Substitutions in a nanobody against lipoate--protein ligase

The target is a lipoate--protein ligase from the TACK group.

Target sequence: MKVIRSKAGKTLEIRLELDGNLIKEVEISGDFMVFPSDAIEELERKLKGRALGEHEGVVREVLRKAELVGITEDDIIDAIWDVAGS

Starting nanobody, numbered sequentially along the chain: QVQLQESGGGLEQPGGSLRLSCATSGVDLDKVMVGWYRQAPGKQRELVATFVNADITAYADFVEGRFTISRDNAKNTVYLQMNGLRPEDTAVYYCHARTSGRSIGGAEHYWGQGTQVTVSS

Modelled complex:
Amino acid sequence: MKVIRSKAGKTLEIRLELDGNLIKEVEISGDFMVFPSDAIEELERKLKGRALGEHEGVVREVLRKAELVGITEDDIIDAIWDVAGS
Amino acid sequence: QVQLQESGGGLEQPGGSLRLSCATSGVDLDKVMVGWYRQAPGKQRELVATFVNADITAYADFVEGRFTISRDNAKNTVYLQMNGLRPEDTAVYYCHARTSGRSIGGAEHYWGQGTQVTVSS
């Protein structure tokens, strides 16, 4: 399942697979910038196997040490909720 | 004019029970994410339980089957039944509603004022 979102000319795409309440797979992509460049891959890896809802804390924990340009942590959190509820 | 008003908080002993209520207005419970978050002093606000939509619920792992979210659409009210209370459940509990946005940043978040739950140690 994929959601395309735009904010200030940036896109955010989420692909989410759930097994019941658990995140089986998540892909987070778009034309936003992140520093360090591997922070999104780390986030994807740490979300796998977590219960839906736990993603809020995981996003904030992983991205606390990163810099996002064009989107915010809240945008990612909300996009995951949107995809999960669709 | 979304309004969320929590009630039912209080002081309880370990192992006790409380039932929280969230009276809602200006929102269609079948069309929003609605549920409960909590925040203890010095900690980040964290999900407790929510209706993701009319069909899907989510619970935090720390709930461990002790809490049950429910709702009564005719009364526009969402409930959290809290059993097996522990001192670490001490926090301000917030009713939360979230609308889905059509674009990035279009989601709207609404919060109640919070109700204090205190579990003695």
């Amino acid at each position: 399942m994929k959601v395309i979102r735009s904010k200030a000319g940036k896109t955010l795409e989420i692909r989410l697979e759930l097994d019941g309440n658990l995140i089986k797979e998540v892909e987070i992509s778009g034309d936003f910038m992140v520093f360090p460049s591997d922070a999104i891959e780390e986030l994807e890896r740490k979300l796998k196997g977590r219960a839906l809802g736990e993603h809020e804390g995981v996003v904030r924990e992983v991205l606390r040490k990163a810099e996002l340009v064009g989107i915010t942590e809240d945008d990612i959190i909300d996009a995951i909720w949107d995809v999960a509820g669709s | 004019q979304v309004q969320l008003q929590e009630s039912g908080g209080g002081l309880e002993q370990p192992g006790g029970s409380l039932r929280l209520s969230c009276a809602t207005s200006g929102v269609d419970l079948d069309k929003v994410m609605v549920g409960w978050y909590r925040q203890a002093p010095g900690k980040q606000r964290e999900l407790v339980a929510t209706f993701v939509n009319a069909d899907i619920t989510a619970y935090a792992d720390f709930v461990e089957g002790r809490f049950t979210i429910s709702r009564d659409n005719a009364k526009n009210t969402v409930y959290l039944q809290m059993n097996g209370l522990r001192p670490e459940d001490t926090a301000v509990y917030y009713c939360h509603a979230r609308t889905s946005g059509r674009s990035i940043g279009g989601a709207e978040h609404y919060w109640g004022q919070g109700t204090q739950v205190t579990v003695s140690s």

All structures and binding outcomes here are predictions from modeling, not measurements.

The first design makes the nanobody substitutions Thr57Asn and His109Asn. In CDR2, Thr57 has no stable contact; in CDR3, His109 hydrogen-bonds to target Asp78. The result is a predicted loss against the starting sequence, which remains the incumbent, or best design so far. Asn57 grazes target Asn21 and Asn109 only brushes Asp78, perhaps too short to keep the bond.

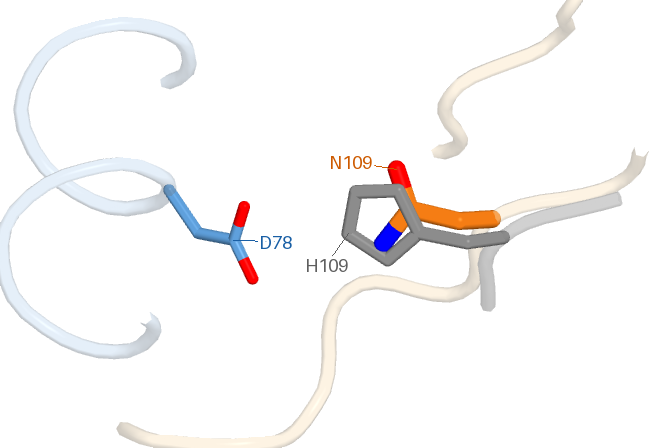
His109Asn beside target Asp78, with the old side chain gray, the new one orange and target residues blue. Here and below, any dashes link polar atoms that lie close in one sampled model; the description keeps to bonds found in a majority of the models.

Asn53Leu and Tyr59Ser both alter CDR2, where Asn53 hydrogen-bonds to the backbone of target Gly85 and Tyr59 grazes target Asn21. This design underperforms in silico. Leu53 rests against Gly85 but has no polar group for the bond, a possible cause, while Ser59 makes only glancing contacts.

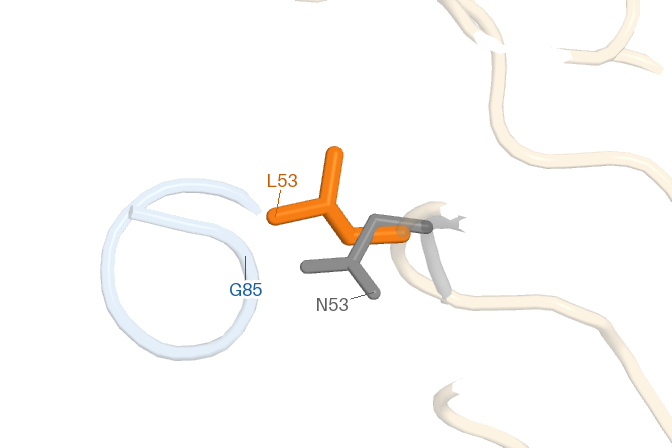
Asn53Leu beside target Gly85.

Next come Ile56Tyr and Arg98Asn. Ile56 in CDR2 brushes target Ala84, and Arg98 in CDR3 forms salt bridges with target Asp78 and Asp82. The design is a poorer predicted binder. Tyr56 hydrogen-bonds to target Asn21 and meets Leu52, but that probably cannot repay the salt bridges, which short, neutral Asn98 cannot form.

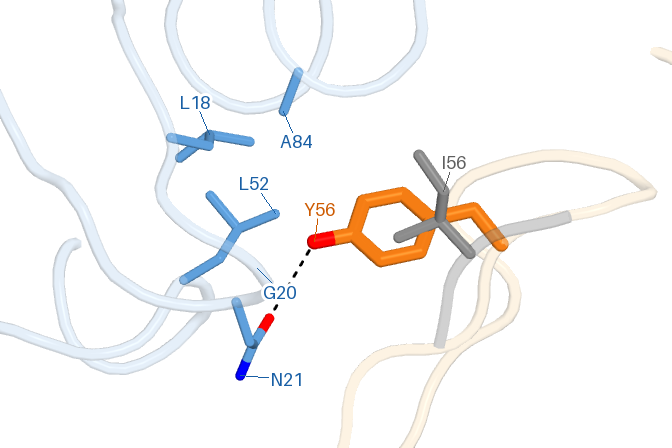
Ile56Tyr among target Leu18, Gly20, Asn21, Leu52 and Ala84.

Thr57Pro changes a residue without a stable contact, and Ile104Leu changes the CDR3 residue lodged among target Arg5, Ser6, Lys7, Thr11, Leu12 and Asp75. The pair is computed to be unfavorable. Leu104 keeps much of that packing and adds a backbone hydrogen bond to Arg5, while Pro57 grazes target Asn21. The contacts offer no clear explanation.

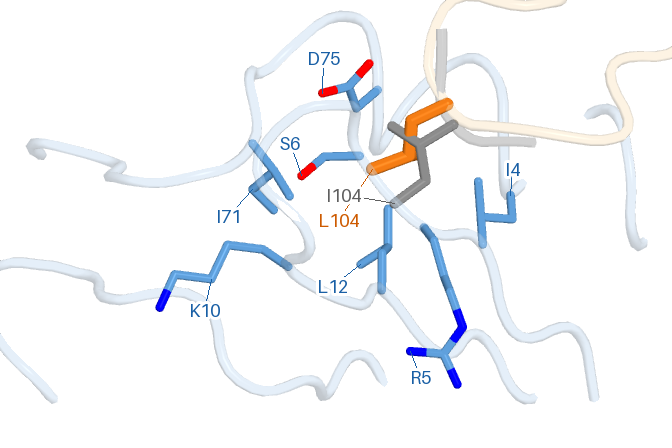
Ile104Leu among target Ile4, Arg5, Ser6, Lys10, Leu12, Ile71 and Asp75.

Met33Trp enlarges the CDR1 residue lying against target Trp81, and Arg98Lys replaces the partner of target Asp78 and Asp82. A large predicted loss follows, and the complex cannot be modeled with confidence. Tryptophan may crowd Trp81, or lysine may fail to span the aspartates as arginine's broad guanidinium group does.

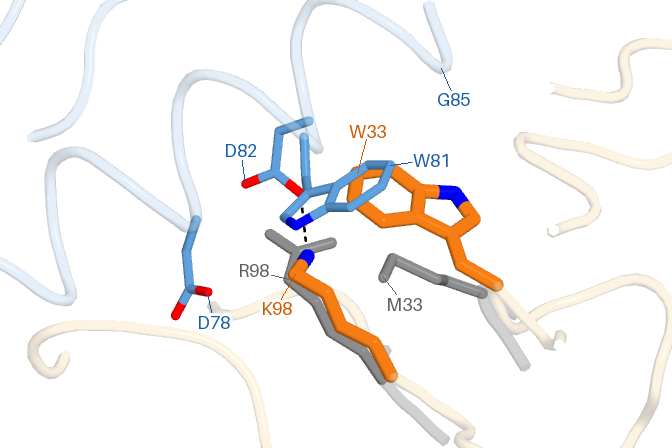
Arg98Lys and Met33Trp with target Asp78, Trp81, Asp82 and Gly85.

Ile56Leu and Ser103Glu alter two light contacts, Ile56 with target Ala84 and Ser103 with target Arg5 and Ser6. The design outperforms the incumbent in silico and replaces it, so both substitutions carry forward. Leu56 now sits against Ala84, and Glu103 against target Lys7. Leucine's branching may fit better and glutamate may suit the basic strand, but their contributions cannot be separated.

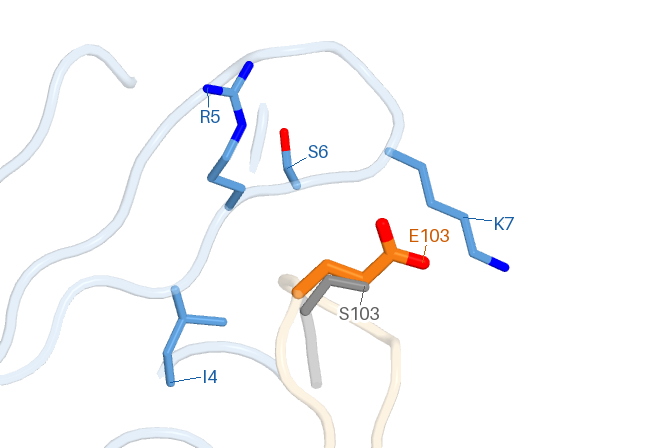
Ser103Glu beside target Ile4, Arg5, Ser6 and Lys7.

Gly101Lys and Ile104Lys add positive charge to CDR3. In the incumbent, Gly101 skims target Asp82, while Ile104 nestles among target residues including Ile4, Leu12 and Ile71 and makes a backbone hydrogen bond to Arg5. The outcome is a predicted loss. Lys101 finds no lasting partner and Lys104 merely brushes target Lys7. A charged side chain is probably ill suited to a hydrophobic pocket rimmed with basic residues.

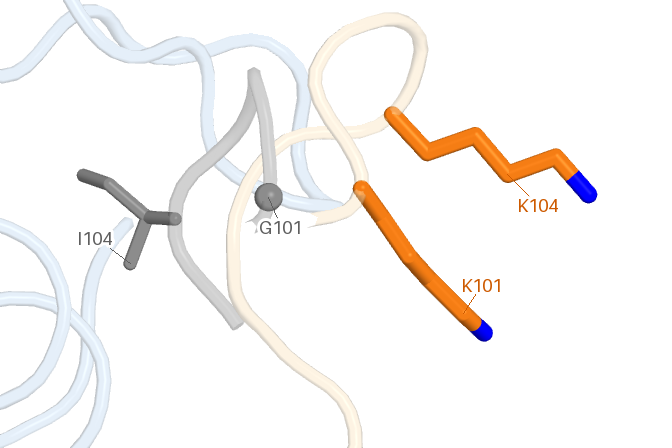
Ile104Lys and Gly101Lys, with the old binder laid onto the new pose and no target residue near enough to draw.

Leu56Trp and Ala107Ile enlarge the residues resting on target Ala84 and Asp78, respectively. This is a much poorer predicted binder. Trp56 reaches target Leu18 and Leu52 as well as Ala84, and Ile107 stays on Asp78, yet nanobody Leu47 and Ala58 lose contact with target Gly53 and Trp81. Added bulk may prop the surfaces apart.

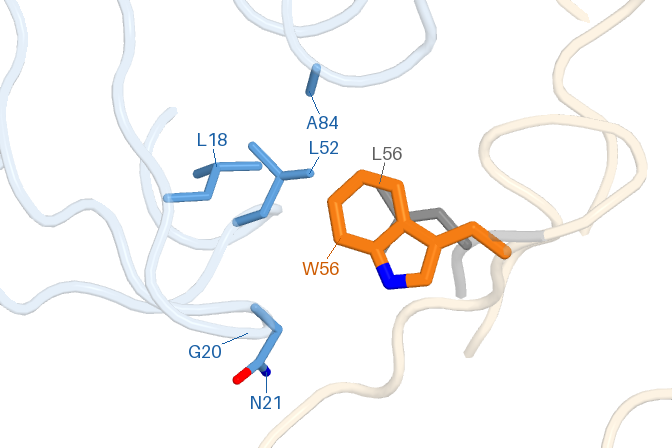
Leu56Trp among target Leu18, Gly20, Asn21, Leu52 and Ala84.

With Glu103Phe and Ile104Gly, the design changes both the contact with target Lys7 and the occupant of the pocket at target Leu12. It underperforms in silico. Neither new residue holds on to the target. Glycine has no side chain to bury, and phenylalanine evidently does not take over from next door.

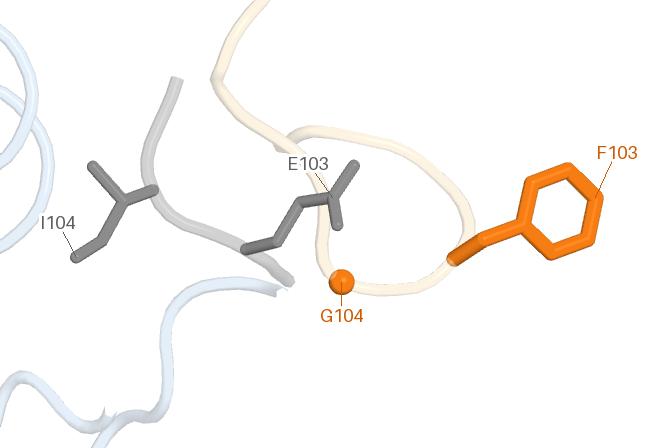
Ile104Gly and Glu103Phe, with the old binder laid onto the new pose and no target residue near enough to draw.

Leu56Pro and Gly101Asp replace the residues that lie against target Ala84 and skim target Asp82. They are computed to be strongly unfavorable. Neither keeps a stable contact. Proline may distort CDR2, and aspartate may be repelled by the acidic helix.

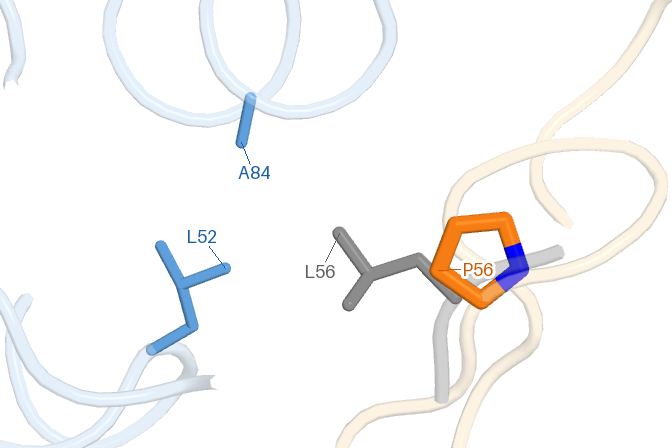
Leu56Pro with target Leu52 and Ala84.

Met33Leu and Asn53Ser shorten the side chains that meet target Trp81 and bond to the backbone of target Gly85. The model returns a predicted loss. Leu33 no longer holds Trp81, and Ser53 touches Gly85 without the hydrogen bond, so reach may matter at both sites. Nanobody Arg98 also loses some of its contact with target Asp78.

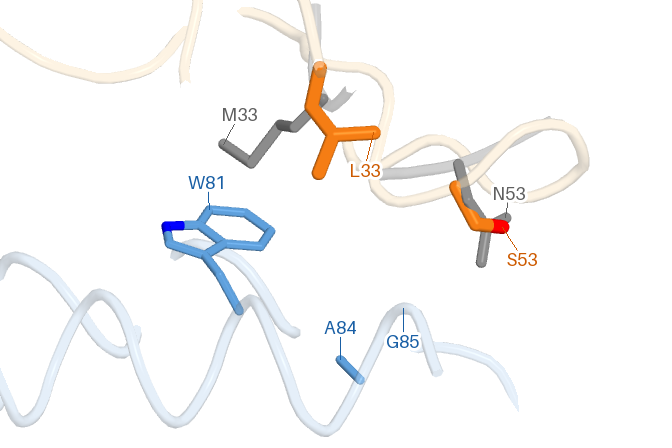
Asn53Ser and Met33Leu with target Trp81, Ala84 and Gly85.

Ser100Asn and Gly105Ser involve two CDR3 hydrogen bonds, from Ser100 to target Asp82 and from the Gly105 backbone to target Asp75. The design is a poorer predicted binder. Both bonds disappear, and nanobody Ile104 slips from target Thr11 and Leu12. The loop may need very small residues here to lie close.

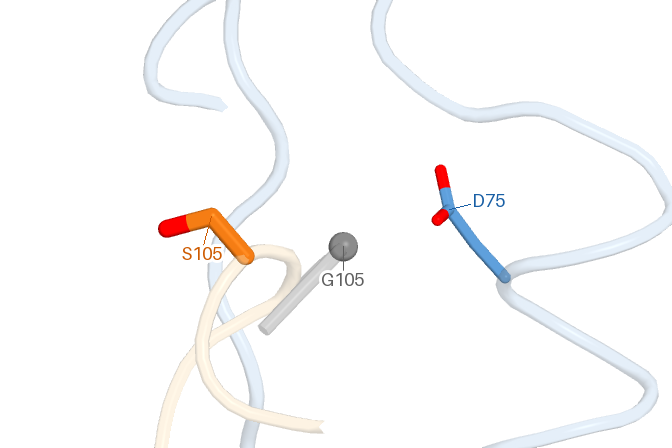
Gly105Ser with target Asp75.

Glu103Gln removes the charge beside target Lys7, and Gly105Asp replaces the glycine bonded to target Asp75. Together they are computed to be unfavorable. Gln103 only grazes target Arg5. Asp105 meets target Ser6 and Lys7, bonding to the latter's backbone, but the Asp75 bond is gone. Again, a side chain at 105 may displace the loop.

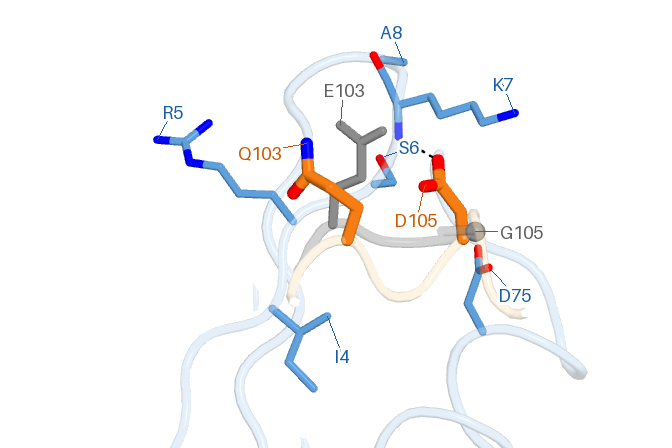
Gly105Asp and Glu103Gln with target Ile4 through Ala8 and Asp75.

Ala58Val and Ala107Pro modestly enlarge the alanines on target Trp81 and Asp78. Predicted binding is essentially unchanged, and the incumbent stays. Both contacts survive and Val58 adds target Leu52, but the nanobody shifts and loses others, including the bond from its Ser100 to target Asp82. These effects may cancel.

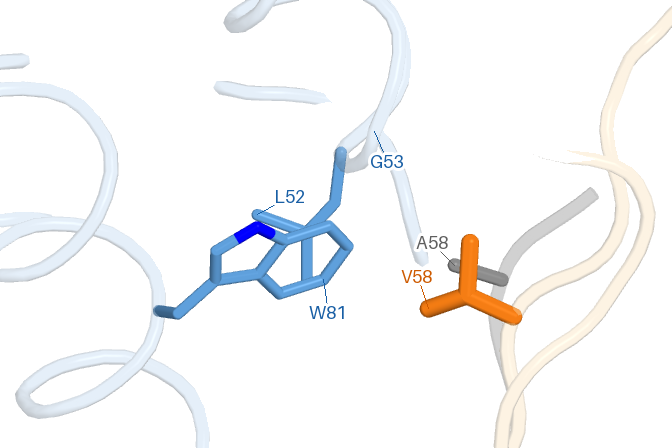
Ala58Val with target Leu52, Gly53 and Trp81.

Asn53Tyr and Arg98Ile replace the hydrogen bond donor to target Gly85 and the arginine that grips target Asp78 and Asp82. The design underperforms severely in silico, with no reliable placement on the target. Isoleucine cannot pair with the aspartates, a plausible cause, though the bulk of tyrosine may contribute.

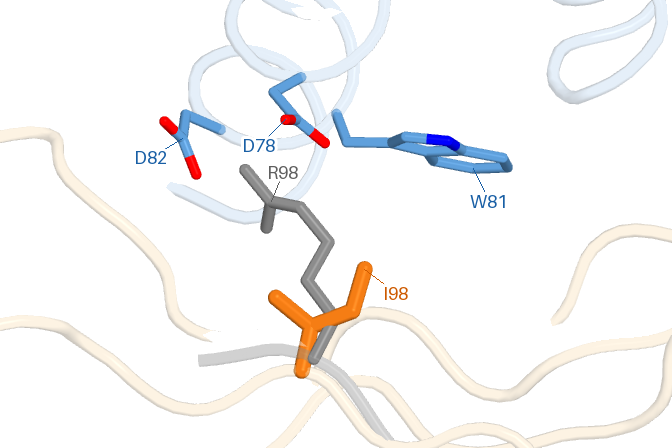
Arg98Ile with target Asp78, Trp81 and Asp82, the variant laid onto the earlier design's pose.

Leu56Tyr and Gly101Val alter the contact with target Ala84 and the light touch on target Asp82. A predicted loss results. Tyr56 trades Ala84 for target Leu18 and Leu52, while Val101 still just skims Asp82. As with tryptophan, a ring at 56 may fit poorly, although valine could also constrain CDR3.

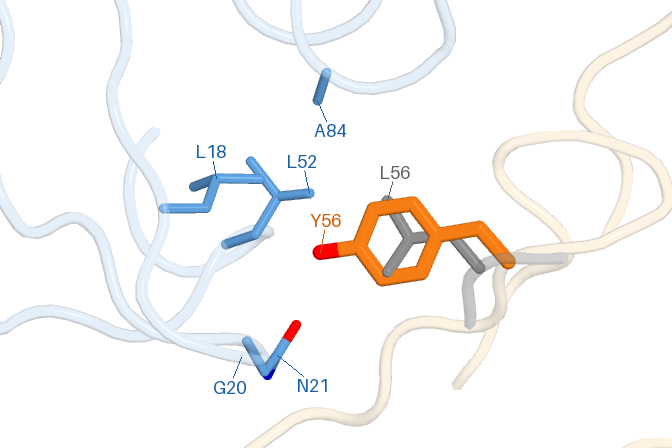
Leu56Tyr among target Leu18, Gly20, Asn21, Leu52 and Ala84.

Gly101His and Gly105Lys give side chains to the glycines near target Asp82 and bonded to target Asp75. This design is a poorer predicted binder. His101 has no stable contact, Lys105 brushes target Lys7, and nanobody Ile104 loses target Ser6, Thr11 and Leu12. The glycines probably help seat the isoleucine between them.

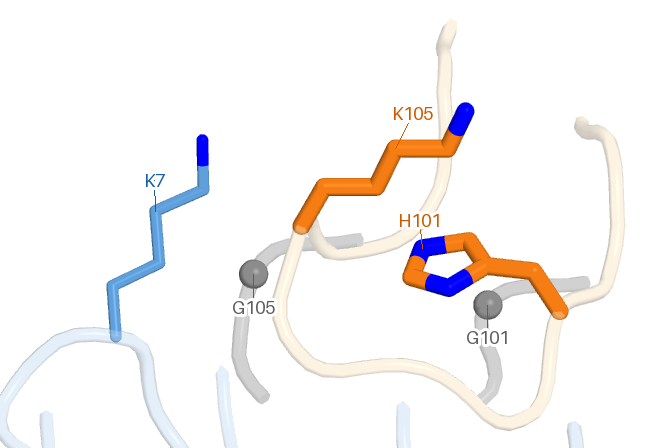
Gly105Lys and Gly101His near target Lys7, with the old binder laid onto the new pose.

Val34Met changes a CDR1 residue with no stable target contact, and Tyr59Lys changes one that grazes target Leu52. The design yields a predicted gain and becomes the incumbent, carrying both forward. Neither new residue engages the target, so the effect appears indirect. Nanobody Leu56 and Ala58 gain contacts with target Asn21 and Leu52, and the hydrogen bond from nanobody Asn53 moves from target Gly85 to the Ala84 backbone. CDR2 may be better seated, through either substitution or both.

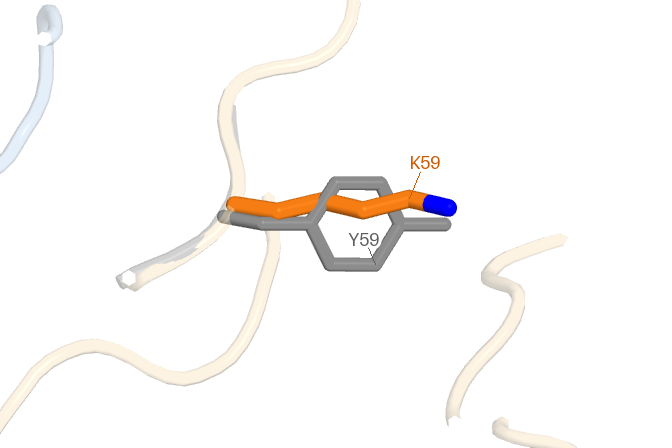
Tyr59Lys, with no target residue near enough to draw.

Met33Trp and Ile104Met replace the residues against target Trp81 and in the pocket at target Leu12 and Ile71. The predicted loss is large. Trp33 has no stable contact, Met104 only grazes target Arg5, and the bond from nanobody Asn53 to target Ala84 vanishes. Hydrophobicity alone seems insufficient, and shape probably matters at one or both sites.

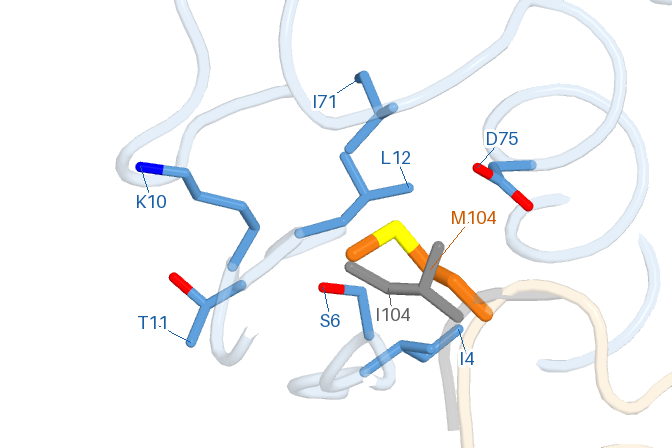
Ile104Met with target Ile4, Ser6, Lys10, Thr11, Leu12, Ile71 and Asp75.

The best design overall combines Val34Met, Ile56Leu, Tyr59Lys and Ser103Glu. It is a far better predicted binder than the start, and its interface is modeled with confidence.

Final sequence: QVQLQESGGGLEQPGGSLRLSCATSGVDLDKVMMGWYRQAPGKQRELVATFVNADLTAKADFVEGRFTISRDNAKNTVYLQMNGLRPEDTAVYYCHARTSGREIGGAEHYWGQGTQVTVSS

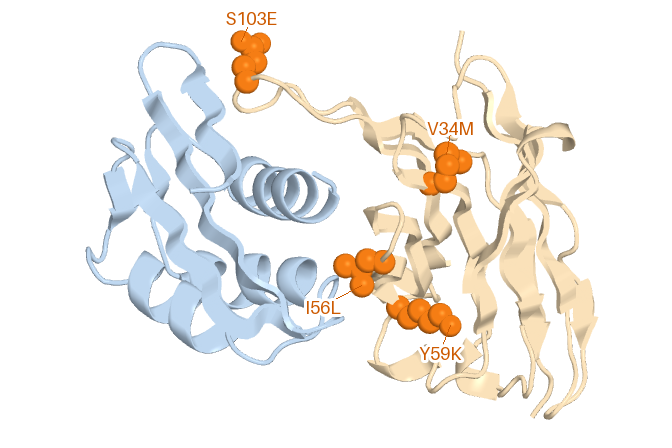
The final complex, with the target pale blue, the binder pale orange and side chains that differ from the start as orange spheres.

The predictions favor a binder that answers the target's acidic helix with Arg98, bridging target Asp78 and Asp82, supported by hydrogen bonds from nanobody Ser100 and His109. They favor a branched hydrophobic residue, Ile104, in the pocket at target Leu12 and Ile71, with glycines at 101 and 105 whose backbones bond to target Arg5 and Asp75. Target Trp81 is covered by nanobody Met33, Leu47, Thr50 and Ala58. Nearby, nanobody Asn53 supplies a hydrogen bond to the end of the helix, and framework Tyr37 bonds to target Glu56.

Leu56 with Glu103, and Met34 with Lys59, are favored as pairs, although of these only Leu56 keeps a stable target contact in the final model. Since every design changes two residues, the cautions are also inferences: avoid replacing nanobody Arg98 or Ile104, adding side chains at 101 or 105, placing tryptophan at 33, or putting an aromatic ring or proline at 56.